The target is Universal stress protein UspA and related nucleotide-binding protein, from Bacillota.

Target sequence: MHKVLLATDGSDAALKGARFLAQLAKTVPGIRVKVLHVMDPIHTLVVPEWLNPKEIEAQVEAHAAGVMKRTLDAFREAGVEVESEILKGKPGEIIAATAGKEGFNQIVMGAHGVSRLRGVTLGSVAQQVLNLADCPVTIVK

Starting nanobody, numbered sequentially along the chain: QVQLVESGGGLVQVGGSLRLSCVVSGSYSFPIYIGWYRQAPGKRREMVADISGDGDTGYAGSVKGRFTISRDNAKKTSYLQMNNVKPEDTGVYYCRLFSFRTYWGQGTQVTVSS

A model of the two together, with the target as the first chain:
């Protein structure tokens, strides 16, 4: 059995990785996928000033659920069963820790998040995962 | 803690109908999908039907047109209506919830007899 951790932020690169893994798992027996999305406590979601804390939390959770749903849809369309989890924390640390703690053989992730900058080879999360992870890491462009 | 409890399984004659229920208890974050999976003896577990938080439904080809998934958000319950059942529908049916984590129920046996 080959356990793959797909880290996703809903970016095009992450979704490309999901589609690739969905087709691979459909045709190659013994591949198991877990989809992980990490909610960064430093917010990337702009919310109106007038929202109270409960409303802000609901918006953040809805955004995370949306990222996960878009990613899960790739596997659902392929008929591939996966596990999934949404966690809160620093993405690079959580991705690497999850891979180690749960015994993943491989991490798949995008080279950049949703805000890709031209001229930058790897985003900061990808760089941190490469530094911290003890298993092979596949970077999707 | 989240628990999923399936009910409604049992013996059903070929061509008959059966309705499975899955009650979700406990506190969970934003539901993404709830679905039904089944496993026949000696076979791999397969998806049967699922429904998203938005009401988007999906079905395995083998059950499309015969089974209907629905949900009642007030009762935190998902239903699988199984019509025109075939011997191939025999197996253990599991409920699965995708939320911030994924959860499985204990399963309920469905046996289709002639």
């Amino acid at each position: 059995m080959h356990k793959v951790l797909l880290a996703t932020d809903g970016s095009d690169a992450a979704l490309k990785g999901a589609r690739f893994l969905a087709q691979l798992a459909k045709t190659v027996p013994g591949i198991r996928v877990k989809v992980l999305h990490v909610m960064d406590p430093i917010h990337t979601l702009v919310v109106p000033e007038w929202l109270n804390p409960k409303e802000i939390e609901a918006q953040v959770e809805a955004h995370a659920a949306g990222v996960m749903k878009r990613t899960l849809d790739a596997f659902r369309e392929a008929g591939v069963e996966v596990e999934s989890e949404i966690l809160k924390g620093k993405p690079g640390e959580i991705i690497a820790a999850t891979a180690g703690k749960e015994g993943f053989n491989q991490i798949v992730m995008g080279a950049h998040g949703v805000s890709r900058l031209r001229g930058v080879t790897l985003g900061s999360v990808a760089q941190q995962v490469l530094n911290l992870a003890d298993c092979p890491v596949t970077i999707v462009k | 803690q989240v628990q999923l409890v399936e009910s409604g399984g049992g013996l059903v004659q070929v061509g008959g109908s059966l309705r499975l229920s899955c009650v979700v208890s406990g506190s969970y974050s934003f539901p993404i999908y709830i679905g039904w999976y089944r496993q026949a003896p000696g076979k791999r577990r397969e998806m049967v039907a699922d429904i998203s938080g938005d009401g988007d439904t999906g079905y395995a080809g083998s059950v499309k047109g015969r089974f209907t998934i629905s949900r009642d958000n007030a009762k935190k319950t998902s239903y699988l209506q199984m019509n025109n059942v075939k011997p191939e529908d025999t197996g253990v049916y599991y409920c699965r919830l995708f939320s911030f984590r994924t959860y499985w129920g204990q399963g309920t046996q469905v046996t289709v007899s002639s």

All structures and binding outcomes described here are computed predictions, not measurements.

## Variant 1: G58K and T102N

With G58K in CDR2 and T102N in CDR3, the nanobody ranks higher than the starting design. Glycine hardly reaches the target's R76, whereas lysine's long chain packs against it. Asparagine gives up threonine's hydrogen bond to target E83 but bonds to both the backbone and side chain of S84. Elsewhere, binder D56 gains a backbone hydrogen bond to R76, and binder R96 loses its salt bridge to E83. Either change may be responsible, and both enter the template, the design on which later variants are built.

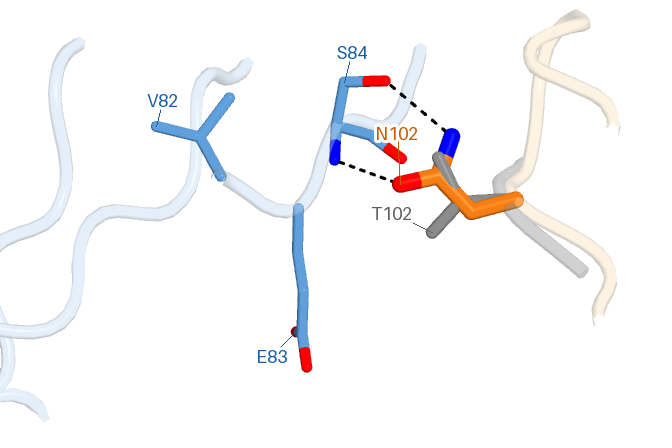
T102N beside target V82, E83 and S84, with the old side chain gray, the new one orange and target residues blue. Each close-up shows one of several predicted models, with close polar atoms joined by dashes; the text counts only contacts that most of the models share.

## Variant 2: F30V and N102W

Combining F30V in CDR1 with N102W greatly reduces predicted binding, and no reliable pose emerges. In the template, F30 rests on the target helix at E61, A62 and A65. Valine may be too short to replace it, while bulky tryptophan is unlikely to reproduce asparagine's hydrogen bonds to target S84.

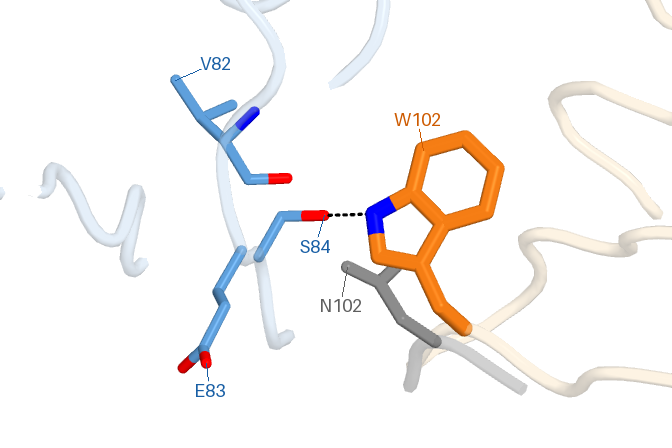
N102W near target V82, E83 and S84.

## Variant 3: Y33N and D50K

Y33N in CDR1 and D50K in CDR2 are predicted to destabilize the complex severely, leaving the nanobody's placement uncertain. The template's Y33 packs against target K69 and R76 and hydrogen-bonds to D73 and R76, while its D50 forms a salt bridge with R76. Asparagine lacks the ring's reach, and lysine would probably repel the arginine that aspartate attracts.

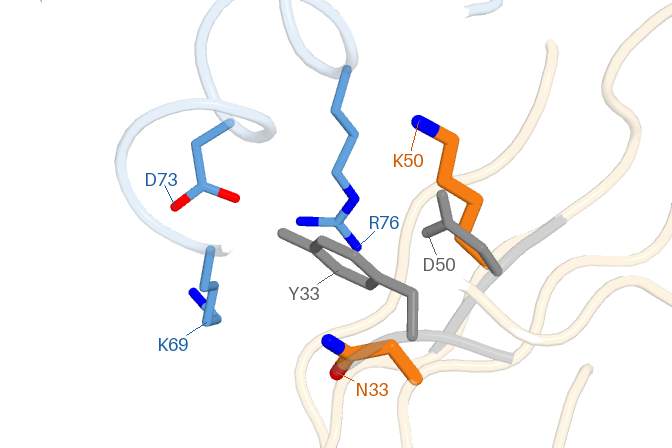
Y33N and D50K laid onto the template's pose, with target K69, D73 and R76.

## Variant 4: F30E and I32V

The CDR1 pair F30E and I32V ranks lower than the template. Valine keeps isoleucine's contacts with target A65, M68 and K69, but glutamate only grazes E61 and A65. A carboxylate seems poorly suited to a patch of alanines beside another acid. Binder S52 now touches target K69 and binder R96 regains its salt bridge to E83, evidently without making up the difference.

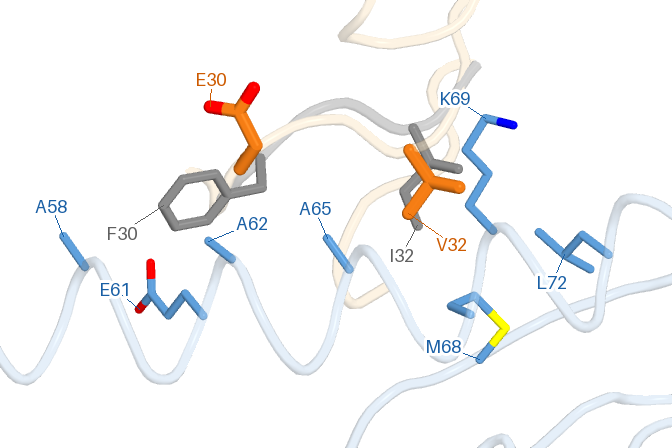
I32V and F30E along the target helix from A58 to L72.

## Variant 5: D50W and R96M

With D50W and the CDR3 change R96M, predicted binding is sharply reduced. The template's salt bridges from D50 to target R76 and from R96 to target E81 disappear, as does R96's hydrogen bond to the V82 backbone. The nanobody adopts a different pose, with its new tryptophan against the target's P48 and W50 and its methionine brushing V46. The charged residues may help specify the original site.

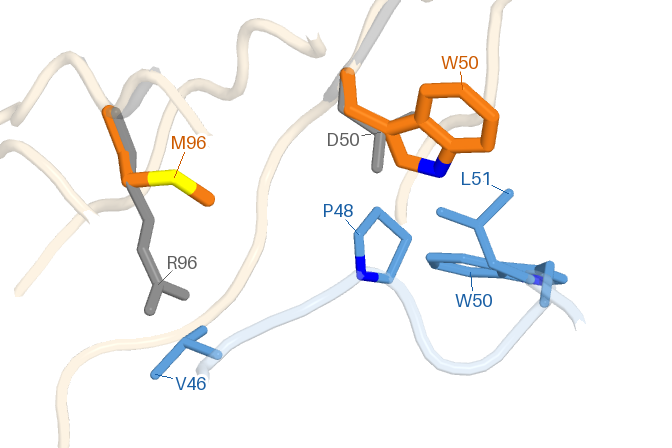
D50W and R96M near target V46, P48, W50 and L51, with the template laid onto the new pose.

## Variant 6: Y33R and T57I

Y33R together with T57I in CDR2 ranks far lower, and the prediction settles on no convincing pose. Binder T57 has little contact to lose, only skimming target R76. Arginine at 33, however, would replace a well-packed ring with a positive charge between target K69 and R76. Repulsion is a plausible cause, although T57I could also contribute.

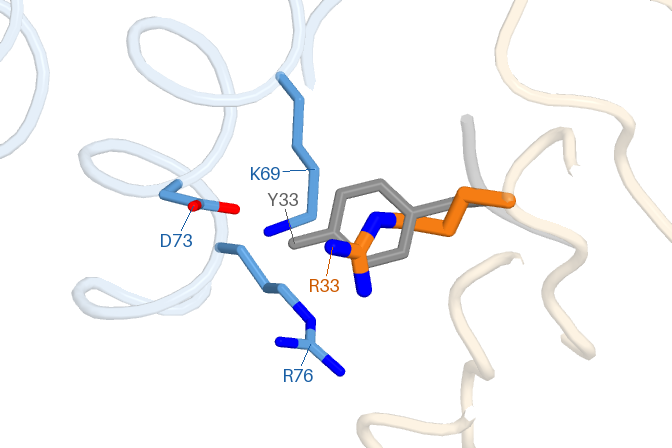
Y33R laid onto the template's pose, with target K69, D73 and R76.

## Variant 7: F30E and K58N

Pairing F30E with K58N is predicted to destabilize the complex strongly. Asparagine still packs against target R76, as lysine does, but glutamate makes no lasting contact with the target. Both variants carrying F30E thus lose the packing on E61, A62 and A65, which suggests that this patch prefers a nonpolar partner. The contacts do not explain why this pair fares worse than variant 4.

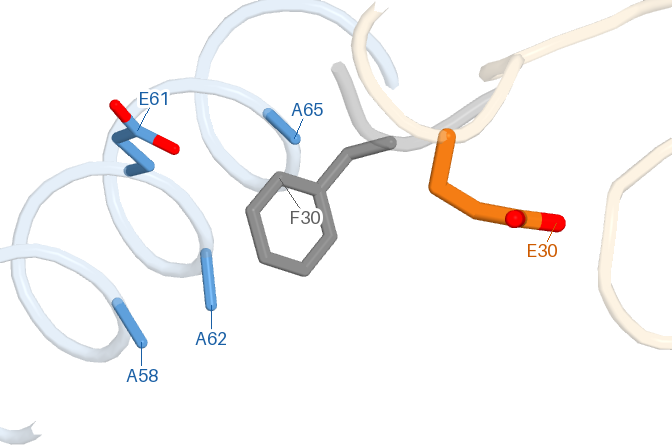
F30E beside target A58, E61, A62 and A65.

## Variant 8: F30I and F98T

Predicted binding is improved by F30I combined with F98T in CDR3. Isoleucine covers the same target residues as phenylalanine, E61, A62 and A65, so this patch does not appear to need a ring. Threonine only lightly touches target L72 and S84, where F98 packs on L72, and binder Y33 loses its hydrogen bond to R76. These contacts offer no clear reason for the gain. Both changes join the template, alongside K58 and N102.

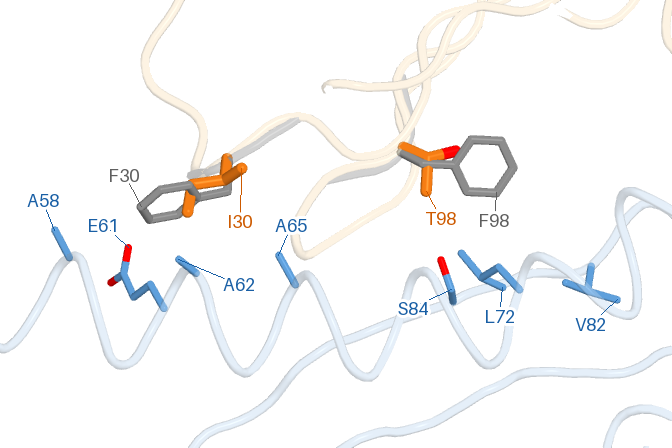
F30I and F98T with target residues including E61, A62, A65, L72 and S84.

## Variant 9: I32Q and F100R

I32Q and the CDR3 change F100R reduce predicted binding. Glutamine shifts from target A65 toward L72 while keeping M68 and K69. Arginine preserves the backbone hydrogen bond to target I86 and forms a salt bridge with E61, but gives up phenylalanine's packing on M39, E61 and I86. Binder D54 also pairs with target K69, while binder I30 and W104 lose contact with E61 and E81, respectively. The new charge pairs seem not to repay the lost packing.

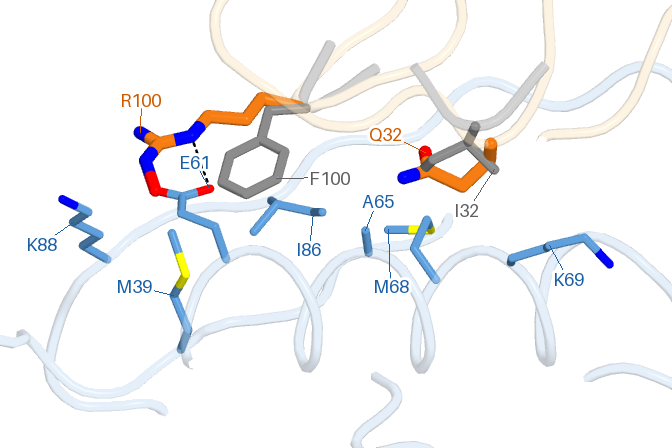
F100R and I32Q with target residues including M39, E61, M68, K69 and I86.

## Variant 10: R96N and N102D

The variant carrying R96N and N102D ranks lower. The shorter asparagine at 96 loses arginine's hydrogen bond to the backbone of target V82. Aspartate at 102 keeps the hydrogen bonds to target S84 but no longer packs on E83. Both changes make CDR3 more negative, which is probably unfavorable opposite a stretch bearing E81, E83 and E85.

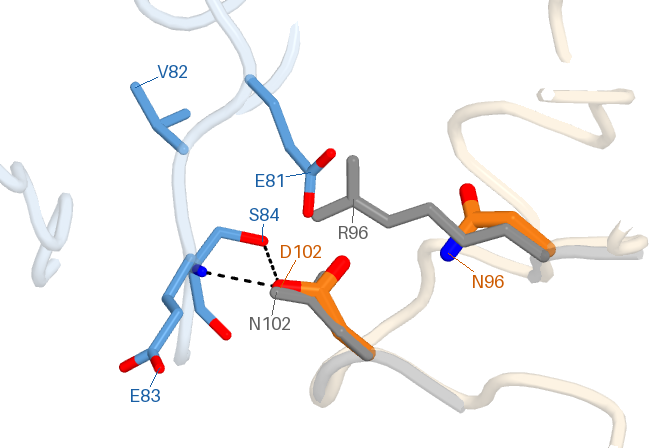
N102D and R96N facing target E81, V82, E83 and S84.

## Variant 11: I30V and I32F

I30V with I32F is predicted to destabilize the complex substantially. Valine, just one carbon smaller than isoleucine, fails to hold contact with target E61, A62 and A65. Phenylalanine keeps A65 and M68 but trades K69 for L72. Valine may lack the reach, or the larger ring may push CDR1 off the helix. Hydrophobicity alone does not seem sufficient here.

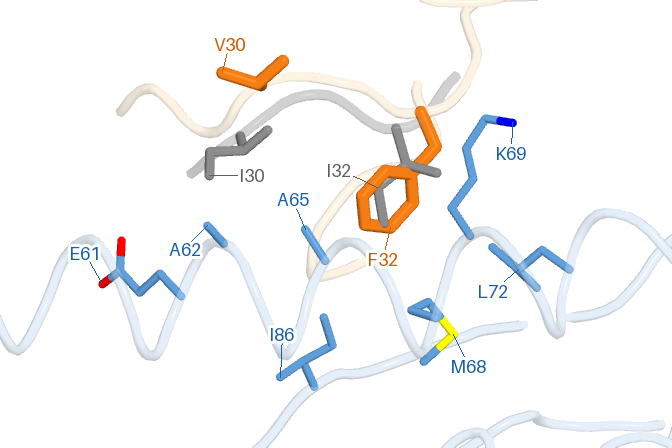
I32F and I30V with target residues including E61, A62, A65, M68, K69 and L72.

## Variant 12: R96W and F100D

Predicted binding falls steeply with R96W and F100D. Tryptophan finds no stable contact to replace arginine's hydrogen bond to target V82. Aspartate retains the backbone hydrogen bond to target I86, but the packing on M39, E61 and I86 is gone. As in variant 9, the main-chain link survives a charged substitution, suggesting that the ring contributes something of its own.

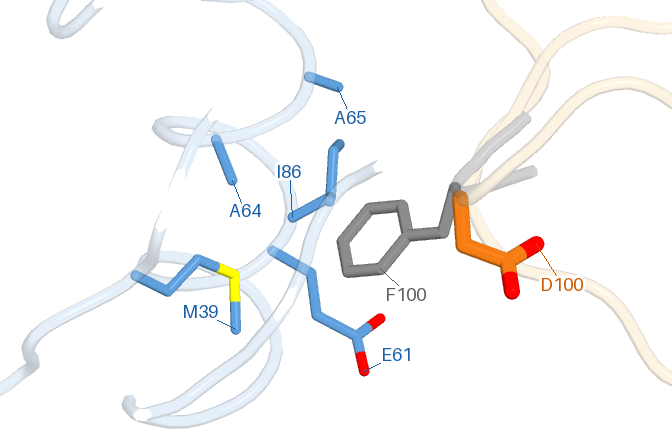
F100D among target M39, E61, A64, A65 and I86.

## Variant 13: D56Y and K58R

The CDR2 changes D56Y and K58R give a design that ranks lower. In the template, D56 holds target R76 through a salt bridge and a backbone hydrogen bond, and tyrosine keeps neither. Arginine at 58 still packs against R76 but brings its positive charge close. Losing an attraction while adding a likely repulsion could account for the decline.

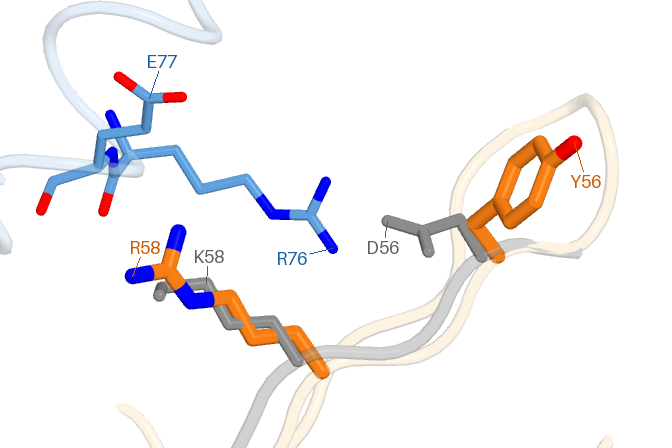
K58R and D56Y near target R76 and E77.

## Variant 14: D56G and N102S

D56G and N102S are predicted to destabilize the complex. Glycine keeps the backbone hydrogen bond to target R76 but has no side chain for the salt bridge. Serine, shorter than asparagine, makes only glancing contact with target E83 and S84 and loses the hydrogen bonds to S84. Either loss could matter.

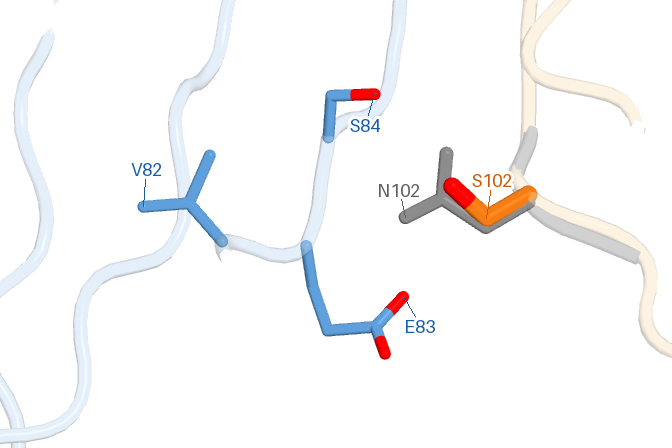
N102S beside target V82, E83 and S84.

## Variant 15: S29I and Y33W

With S29I and Y33W in CDR1, the design ranks much lower. Serine only brushes target E61, and isoleucine gains no steady contact in its place. Tryptophan stays against target R76 but moves from K69 to L72 and loses tyrosine's hydrogen bond to D73. Binder I30 also loses its packing on target A65, hinting that the bulkier residues disturb how the loop sits.

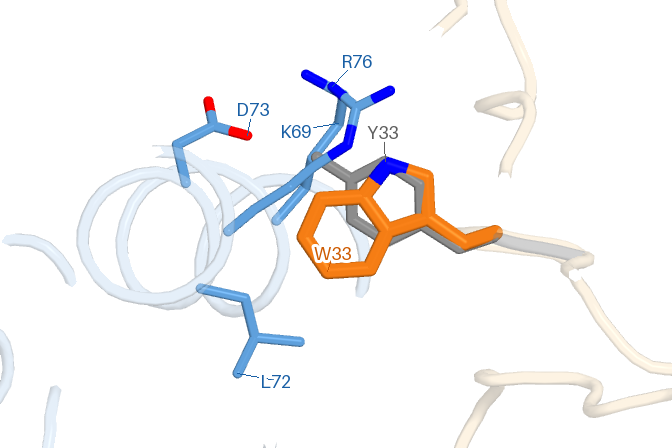
Y33W with target K69, L72, D73 and R76.

## Variant 16: D50S and R101Y

D50S plus R101Y in CDR3 greatly reduces predicted binding, and no dependable pose is found. In the template, D50 forms a salt bridge with target R76, and R101 forms one with target E85. Neutral replacements cannot make these pairs, which plausibly weakens the hold on both helix and strand.

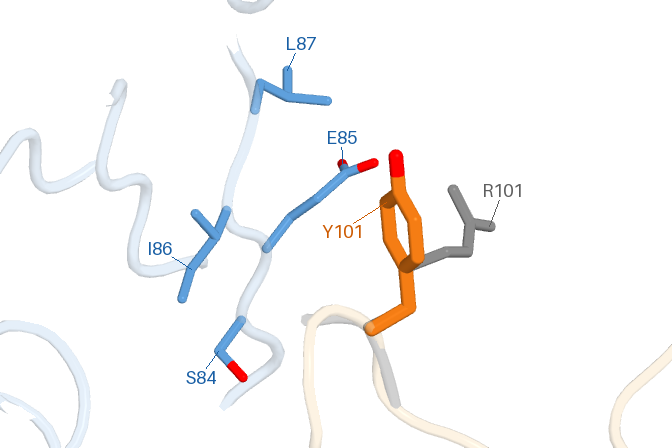
R101Y laid onto the template's pose, with target S84, E85, I86 and L87.

## What the predictions favor

The best design is variant 8, carrying F30I, G58K, F98T and T102N. It ranks far higher than the starting nanobody, and its interface is predicted with confidence.

Final sequence: QVQLVESGGGLVQVGGSLRLSCVVSGSYSIPIYIGWYRQAPGKRREMVADISGDGDTKYAGSVKGRFTISRDNAKKTSYLQMNNVKPEDTGVYYCRLTSFRNYWGQGTQVTVSS

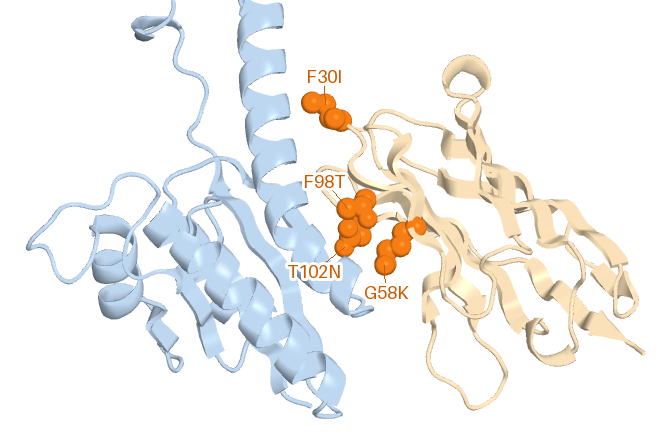
The final complex, with the target pale blue, the binder pale orange and side chains that differ from the start as orange spheres.

Because the changes come in pairs, each position's preference is an inference. Along the target helix from E61 to K69, the predictions favor nonpolar side chains of fitting size, with isoleucine at binder positions 30 and 32. Tyrosine at 33 spans target K69 and R76 while hydrogen-bonding to D73. Target R76 is best met by aspartates at binder 50 and 56, with K58 packed alongside.

Along target E81 to I86, the predictions favor hydrogen bonds and positive charge. Binder R96 bonds to the V82 backbone, N102 bonds to S84, and R101 pairs with E85. Framework R45 pairs with target E81, against which binder Y37 and W104 pack. Binder F100 combines a backbone hydrogen bond to I86 with a ring resting on M39, E61 and I86, whereas position 98 needs no ring.

The substitutions to avoid, going by the lower-ranking variants, are glutamate or valine at binder 30, charged residues at 100, and replacements for Y33, D50, D56, R96, R101 or N102. Above all, the predictions favor keeping close nonpolar packing while matching the target's charges, with acids around R76 and bases along the acidic strand.